The target is a tetratricopeptide repeat protein from Candidatus Peregrinibacteria, and the binder is an antibody Fv.

Target sequence: MMAERAPQDVSATDVEIECLQEHLRAVYGDSERGGPVLARLGDALCQAGRLQEALGRYEAAAGHLRTTNQMHEHDDVLRRISEVRELLRKRQSTPGQTIEEGAE

Starting design: VH: QVQLVESGGGLIQPGGSLRLSCAVSGFTFSDYAMTWVRQAPGKGLEWVSVINFDGYTLYADSVVGRFTISRDNSKNTLYLQMNSLRAEDTAVYYCASHLLRFSASSPLAYWGQGTLVTVSS VL: DIQMTQSPSTLSASVGDRVTITCRASQSIDDYLAWYQQKPGKAPKLLIYDADTLQSGVPSRFSGSGSGTEFTLTISSLQPDDFATYYCQQWVVDSPPTFGQGTKVDIK

The predicted pose of the binder on its target:
Amino acid sequence: MMAERAPQDVSATDVEIECLQEHLRAVYGDSERGGPVLARLGDALCQAGRLQEALGRYEAAAGHLRTTNQMHEHDDVLRRISEVRELLRKRQSTPGQTIEEGAE
Amino acid sequence: QVQLVESGGGLIQPGGSLRLSCAVSGFTFSDYAMTWVRQAPGKGLEWVSVINFDGYTLYADSVVGRFTISRDNSKNTLYLQMNSLRAEDTAVYYCASHLLRFSASSPLAYWGQGTLVTVSS
Amino acid sequence: DIQMTQSPSTLSASVGDRVTITCRASQSIDDYLAWYQQKPGKAPKLLIYDADTLQSGVPSRFSGSGSGTEFTLTISSLQPDDFATYYCQQWVVDSPPTFGQGTKVDIK
Repeated sequence: MMAERAPQDVSATDVEIECLQEHLRAVYGDSERGGPVLARLGDALCQAGRLQEALGRYEAAAGHLRTTNQMHEHDDVLRRISEVRELLRKRQSTPGQTIEEGAE
Repeated sequence: QVQLVESGGGLIQPGGSLRLSCAVSGFTFSDYAMTWVRQAPGKGLEWVSVINFDGYTLYADSVVGRFTISRDNSKNTLYLQMNSLRAEDTAVYYCASHLLRFSASSPLAYWGQGTLVTVSS
Repeated sequence: DIQMTQSPSTLSASVGDRVTITCRASQSIDDYLAWYQQKPGKAPKLLIYDADTLQSGVPSRFSGSGSGTEFTLTISSLQPDDFATYYCQQWVVDSPPTFGQGTKVDIK
């Protein structure tokens, strides 16, 4: 009987997300360091297909990057936000599908 | 069945402090960004502050340094601590929830009925 | 900050009229625009988001259009329930979300 590859419930992306969340906690109150960490967390969440969560992390990143004047990273994050919003709109416009997006 | 109920408003002298609360039910509070909006008597709407699902906050220039937004997800409650109050802070204060899960880059889908804060000598 | 300017500030209209309200942004906001209706003594109610998407439960006589810097809210046939003040709001990520000053729609 052949051994299975690593379980589907723990991926390299999931490990990266956990590491970035711990890093974010470690830089609490440091907007200059927090902005880039949030942007990387957004990227990892996108890779995991968690687009709405990624959007929230990018939004927080943009705020920190703007207030600390890290404008190259800020512009990159704004572009990522636009891309994610467009992907979310395409999901919502698919006929015959219902996506739970709001309060219940 | 979404319900947002503000409380804690009242009459206070300039320089005083008040803490507003917003009790939330009918959705998974911890997944959504929350916002305070105020409206001075006879005037338009003014955004005050937002707190995202992960605790990130932003403030209007008119209140930064004096107001603190916070949330307690275990109690489904949003707060606004208002210090060093001024006459121009007189307004009805509304809490509101954002439309999209995990995002403050969305409009304000549900609103409370507001609580009045009057700052007067 | 992005300034939102509504016009007109007030208008008078009769039941059955087509009503158009405009909102202009001081810089491009793409389609990050919402419209709200507010009646005296009540909280605002979301009507339209993403410039042209109707919120659930909003009557189809309301519609929105525009992108970039100029947006319109149209009421195709004004009803008694529509006399209210209307606000636009931008929610662009990199700036504080700001409202227009409001447009009051009064009975003629």

The site spans target helices, with acidic Glu59 amid basic Arg57, Arg66, Arg85 and Arg89. Numbering runs sequentially along each chain. All structures and binding effects here are computed, and only experiments could confirm them.

Problem: Light-chain Asp31 forms salt bridges with target Arg85 and Arg89, and light-chain Asp94 rests against target Arg66. What happens with Asp31 to Glu plus Asp94 to Glu?

Solution: The pair is predicted to diminish binding. No reliable pose emerges, but since charge is conserved, the extra length may matter.

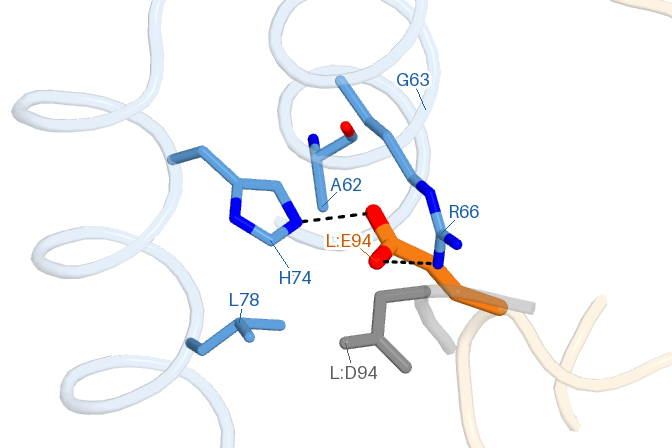
Light-chain Asp94 to Glu (old side chain gray, new orange) near target Arg66 and His74 (blue). In every panel, a dashed line is a polar contact in that particular model; only those that persist from model to model count as bonds in the text.

Problem: Heavy-chain Tyr56 lies against target Ala60 and Gly63, while heavy-chain Arg101 grazes target Gln52 and Glu101. How do Tyr56 to Trp and Arg101 to Lys fare?

Solution: They are expected to reduce affinity sharply, leaving the pose uncertain. The larger ring may crowd the helix, though neither mutation is tested alone.

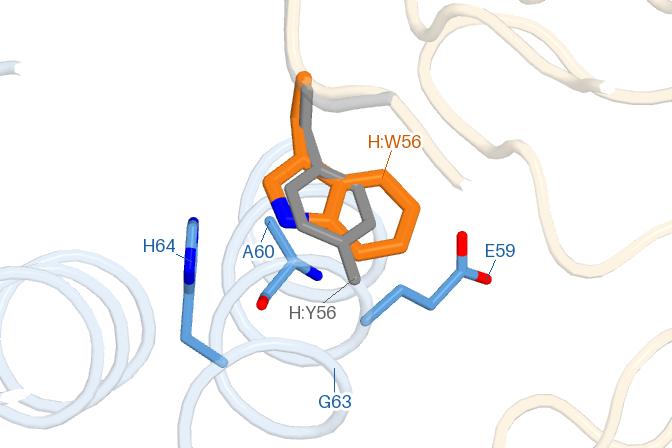
Heavy-chain Tyr56 to Trp, overlaid on the earlier pose, near target Ala60 and Gly63.

Problem: Heavy-chain Phe102 covers target Gln52 and Glu53, its backbone hydrogen-bonding to Gly56. Light-chain Tyr32 leans on and hydrogen-bonds to target Arg85. What about Phe102 to Ser with Tyr32 to Glu?

Solution: This variant is predicted to bind much more weakly. Its placement is unresolved, but losing aromatic surface plausibly outweighs any new charge attraction.

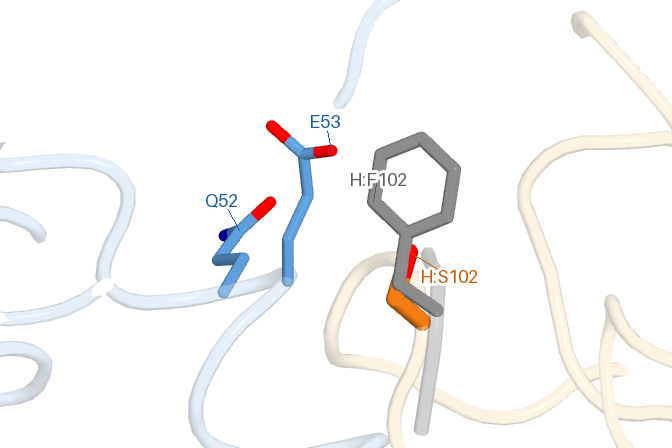
Heavy-chain Phe102 to Ser beside target Gln52 and Glu53.

Problem: Heavy-chain Phe102 to Leu alters the same contact with target Gln52 and Glu53. Heavy-chain Ser105 to Ile replaces a residue whose backbone hydrogen-bonds to target Glu59. What follows?

Solution: The combination is computed to be strongly unfavorable, with no dependable pose. Leucine may replace a flat ring poorly, or branched isoleucine may distort the loop.

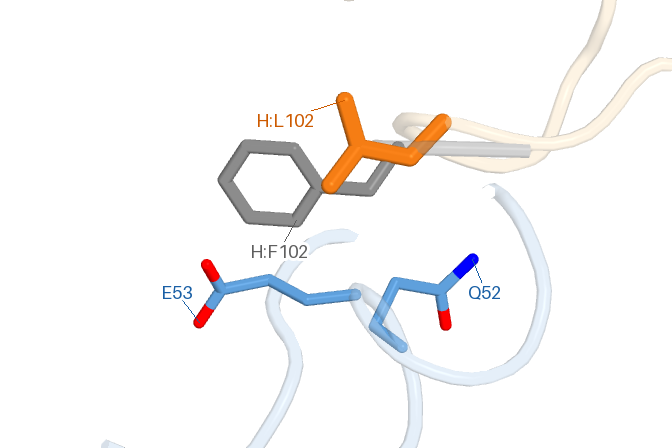
Heavy-chain Phe102 to Leu beside target Gln52 and Glu53.

Problem: Heavy-chain Ser105 holds target Glu59 through its backbone, and light-chain Asp94 meets target Arg66. What do Ser105 to Glu and Asp94 to Ser do?

Solution: They are predicted to diminish binding greatly. The contacts are uncertain, but adding an acid near Glu59 and removing one near Arg66 could both cost electrostatically.

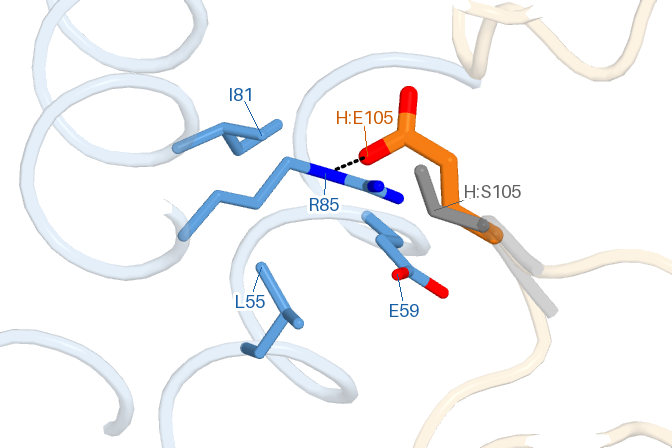
Heavy-chain Ser105 to Glu near target Glu59 and Arg85.

Problem: Light-chain Tyr32 engages target Arg85, and light-chain Val93 sits against target Glu59, Leu78 and Ile81. What comes of Tyr32 to Thr with Val93 to Ala?

Solution: The pair is expected to enhance affinity greatly and becomes the running best. Thr32 only brushes Arg85, while Ala93 keeps the Ile81 contact. These sparser contacts do not explain the gain; perhaps smaller side chains let the loops settle.

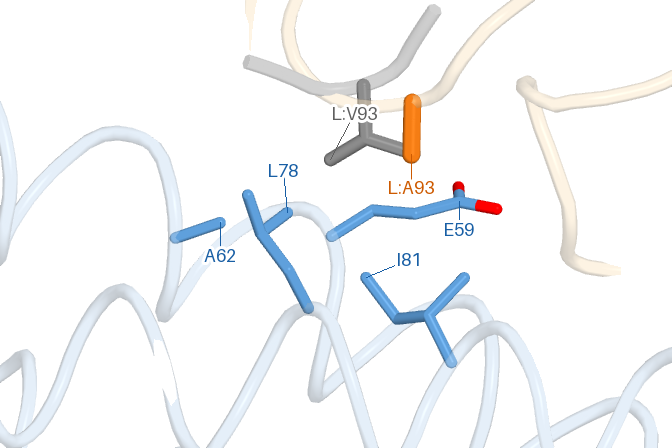
Light-chain Val93 to Ala near target Glu59, Leu78 and Ile81.

Problem: Heavy-chain Arg101 now skims target Gln52, as light-chain Thr32 does target Arg85. How does Arg101 to Glu with Thr32 to Tyr compare?

Solution: It is predicted to bind far more weakly, without a clear pose. Charge reversal, restored bulk or both could be responsible.

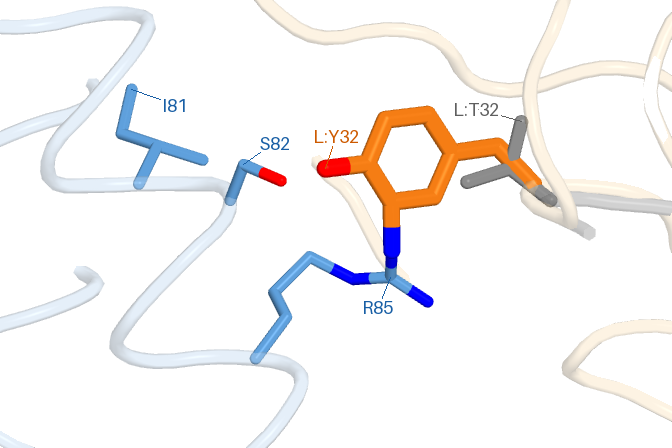
Light-chain Thr32 to Tyr near target Ser82 and Arg85.

Problem: Heavy-chain Asn52 hydrogen-bonds to target Glu59, and light-chain Trp91 lies against target Arg85. What about Asn52 to Gln and Trp91 to Val?

Solution: This trial is computed to be highly unfavorable and yields no trustworthy pose. A longer amide may misplace the hydrogen bond, and valine offers less surface than tryptophan.

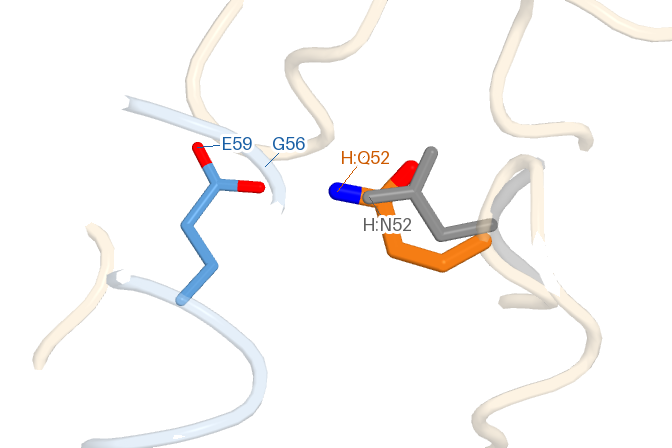
Heavy-chain Asn52 to Gln, overlaid on the earlier pose, near target Gly56 and Glu59.

Problem: The backbone of heavy-chain Ala104 hydrogen-bonds to target Glu59, while light-chain Thr32 grazes target Arg85. What results from Ala104 to Ile and Thr32 to Pro?

Solution: Together they are predicted to boost binding, and both join the running best. Ile104 keeps the hydrogen bond and adds packing against Glu59, while Pro32 remains marginal to Arg85. The added packing may help, or proline may stiffen its loop. Elsewhere, heavy-chain Phe27 and Tyr32 release target Ile99, and heavy-chain Phe53 leaves target Gly56.

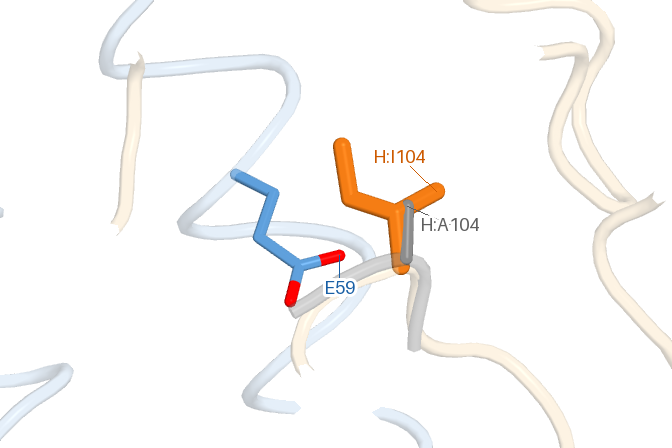
Heavy-chain Ala104 to Ile beside target Glu59.

Problem: Heavy-chain Ser105 now hydrogen-bonds to target Glu59 through backbone and side chain, and light-chain Pro32 brushes target Arg85. How do Ser105 to Asp and Pro32 to Asn fare?

Solution: They are expected to reduce affinity steeply. The pose is unresolved, but aspartate would probably replace a hydrogen-bond donor with a charge that repels Glu59.

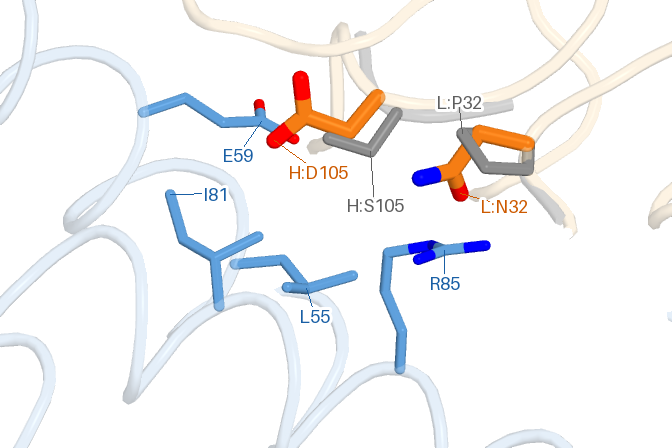
Heavy-chain Ser105 to Asp and light-chain Pro32 to Asn, overlaid on the earlier pose, near target Glu59 and Arg85.

Problem: Heavy-chain Tyr56 rests on target Ala60, and heavy-chain Arg101 just reaches target Gln52. What happens with Tyr56 to His and Arg101 to Val?

Solution: The design is predicted to bind much more weakly. No reliable contacts are available to explain why.

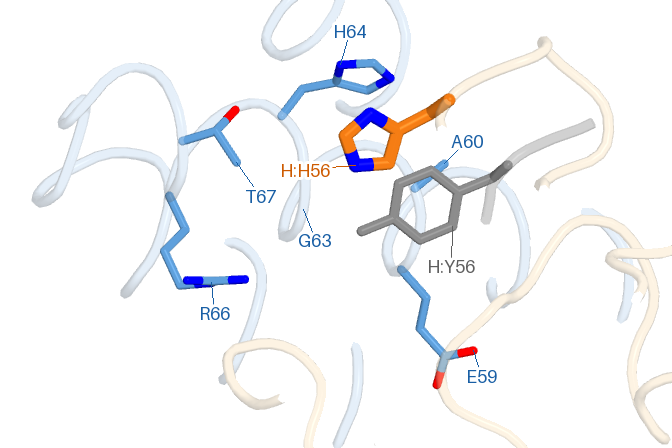
Heavy-chain Tyr56 to His near target Ala60, Gly63 and His64.

Problem: Heavy-chain Asp54 forms a salt bridge with target Arg57, whereas heavy-chain Leu99 has no consistent target partner. What do Asp54 to Leu and Leu99 to Tyr bring?

Solution: The exchange is computed to be strongly unfavorable. Leu54 merely rests against Arg57, while Tyr99 hydrogen-bonds to the target Thr94 backbone and touches Thr98. Heavy-chain Phe53 and Ser105 gain contacts with target Gly56 and Arg85, respectively. The lost salt bridge may outweigh these additions.

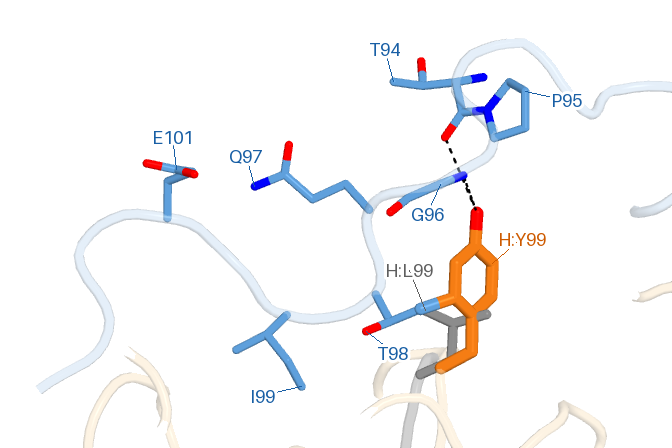
Heavy-chain Leu99 to Tyr near target Thr94 and Thr98.

Problem: Heavy-chain Gly26 lacks a lasting target contact, while heavy-chain Ile104 packs against and hydrogen-bonds to target Glu59. What about Gly26 to Pro with Ile104 to Arg?

Solution: These mutations are predicted to diminish binding substantially. Arg104 retains the Glu59 contacts and Pro26 stays unengaged, but the pose shifts and light-chain Trp91 meets target Arg85. The contacts leave the loss unexplained.

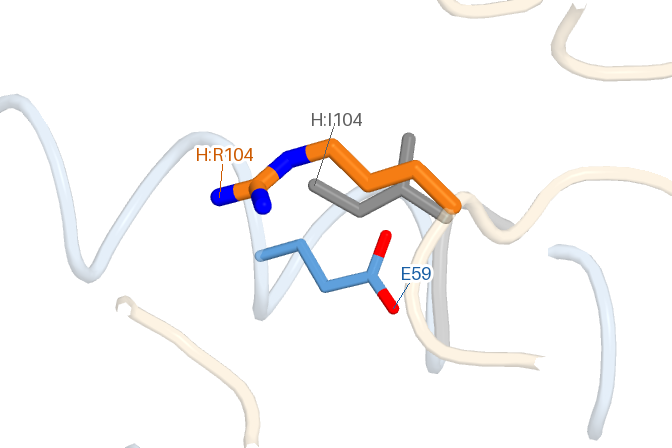
Heavy-chain Ile104 to Arg beside target Glu59.

Problem: Heavy-chain Arg101 skims target Gln52, and light-chain Ala93 nestles against target Ile81. How do Arg101 to Glu and Ala93 to Phe compare?

Solution: They are expected to reduce affinity greatly, and no convincing pose appears. Phenylalanine may be too bulky here, and the new acid may suit its surroundings poorly.

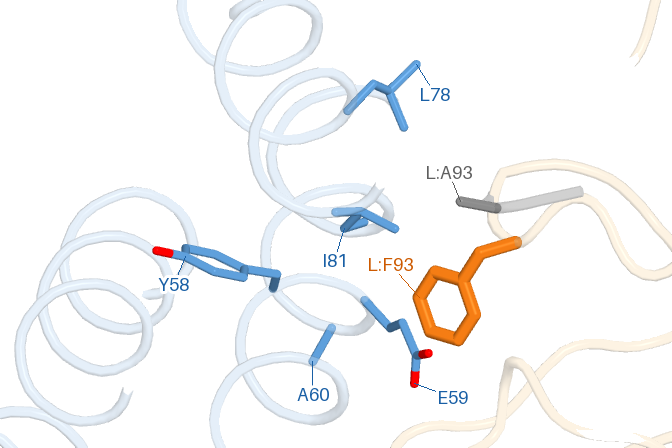
Light-chain Ala93 to Phe, overlaid on the earlier pose, near target Leu78 and Ile81.

Problem: Heavy-chain Tyr32 has no stable target contact, and heavy-chain Asn52 now only brushes target Gly56 and Glu59. What follows Tyr32 to Val and Asn52 to His?

Solution: The variant is predicted to bind far more weakly. His52 grazes target Gly56, Glu59 and Ala60 in a shifted pose. Heavy-chain Val32 and Phe27 reach target Ile99, while heavy-chain Tyr56 and Leu99 meet target His64 and Thr98, respectively. Contacts with the target's tail may be worth little if the main site is disturbed.

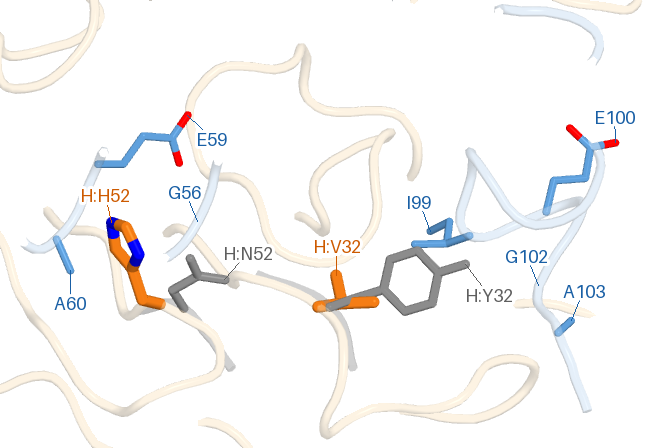
Heavy-chain Asn52 to His and Tyr32 to Val, with target Gly56, Glu59 and Ile99.

Problem: With heavy-chain Tyr56 on target Ala60 and heavy-chain Arg101 grazing target Gln52, what do Tyr56 to His and Arg101 to Lys do?

Solution: Predicted binding is essentially unchanged, so the running best stays. His56 hydrogen-bonds to the target Glu59 backbone and lies against Glu59 and Ala60, while Lys101 hydrogen-bonds to the backbones of target Gly96 and Gln97. The earlier His56 variant differs only in having Val101, suggesting that length or positive charge matters there.

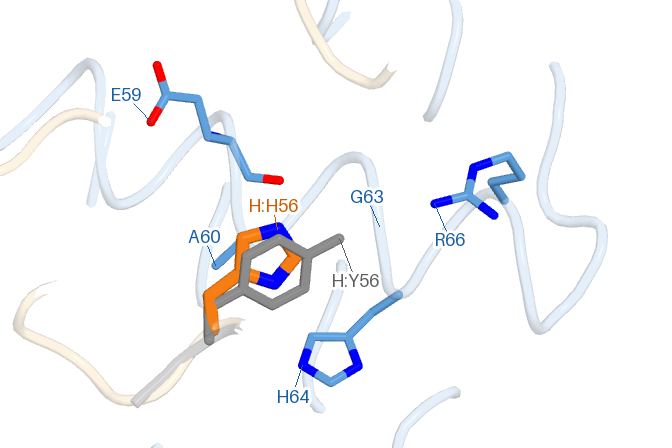
Heavy-chain Tyr56 to His near target Glu59 and Ala60.

The overall best design carries heavy-chain Ala104 to Ile, light-chain Tyr32 to Pro and light-chain Val93 to Ala. It is predicted to bind much more tightly than the start, with a confidently modelled interface.

Final design: VH: QVQLVESGGGLIQPGGSLRLSCAVSGFTFSDYAMTWVRQAPGKGLEWVSVINFDGYTLYADSVVGRFTISRDNSKNTLYLQMNSLRAEDTAVYYCASHLLRFSISSPLAYWGQGTLVTVSS VL: DIQMTQSPSTLSASVGDRVTITCRASQSIDDPLAWYQQKPGKAPKLLIYDADTLQSGVPSRFSGSGSGTEFTLTISSLQPDDFATYYCQQWVADSPPTFGQGTKVDIK

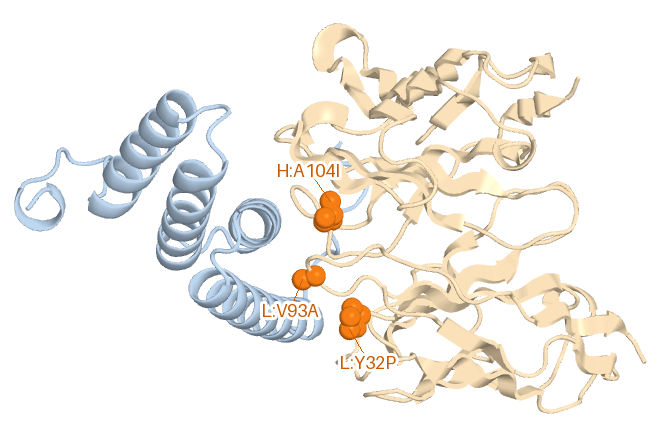
The final complex, with the target pale blue, the binder pale orange and side chains differing from the start as orange spheres.

The predictions favor a binder that holds target Glu59 with hydrogen bonds from heavy-chain Ser103, Ser105 and the Ile104 backbone, with isoleucine adding packing. Around this center, aspartates pair with arginines: heavy-chain Asp54 with target Arg57, light-chain Asp31 and Asp50 with target Arg85 and Arg89, and light-chain Asp94 with target Arg66. Aromatic heavy-chain Phe53, Tyr56 and Phe102 cover the helix surface. Compact residues appear preferable at light-chain positions 32 and 93, as does a long, basic one at heavy-chain position 101.

Because the mutations come in pairs, individual effects remain mostly inferred. Still, the predictions argue against acids at heavy-chain positions 101 and 105, removing the ring of heavy-chain Phe102, replacing the interface aspartates, and trading helix contacts for contacts with the target's tail.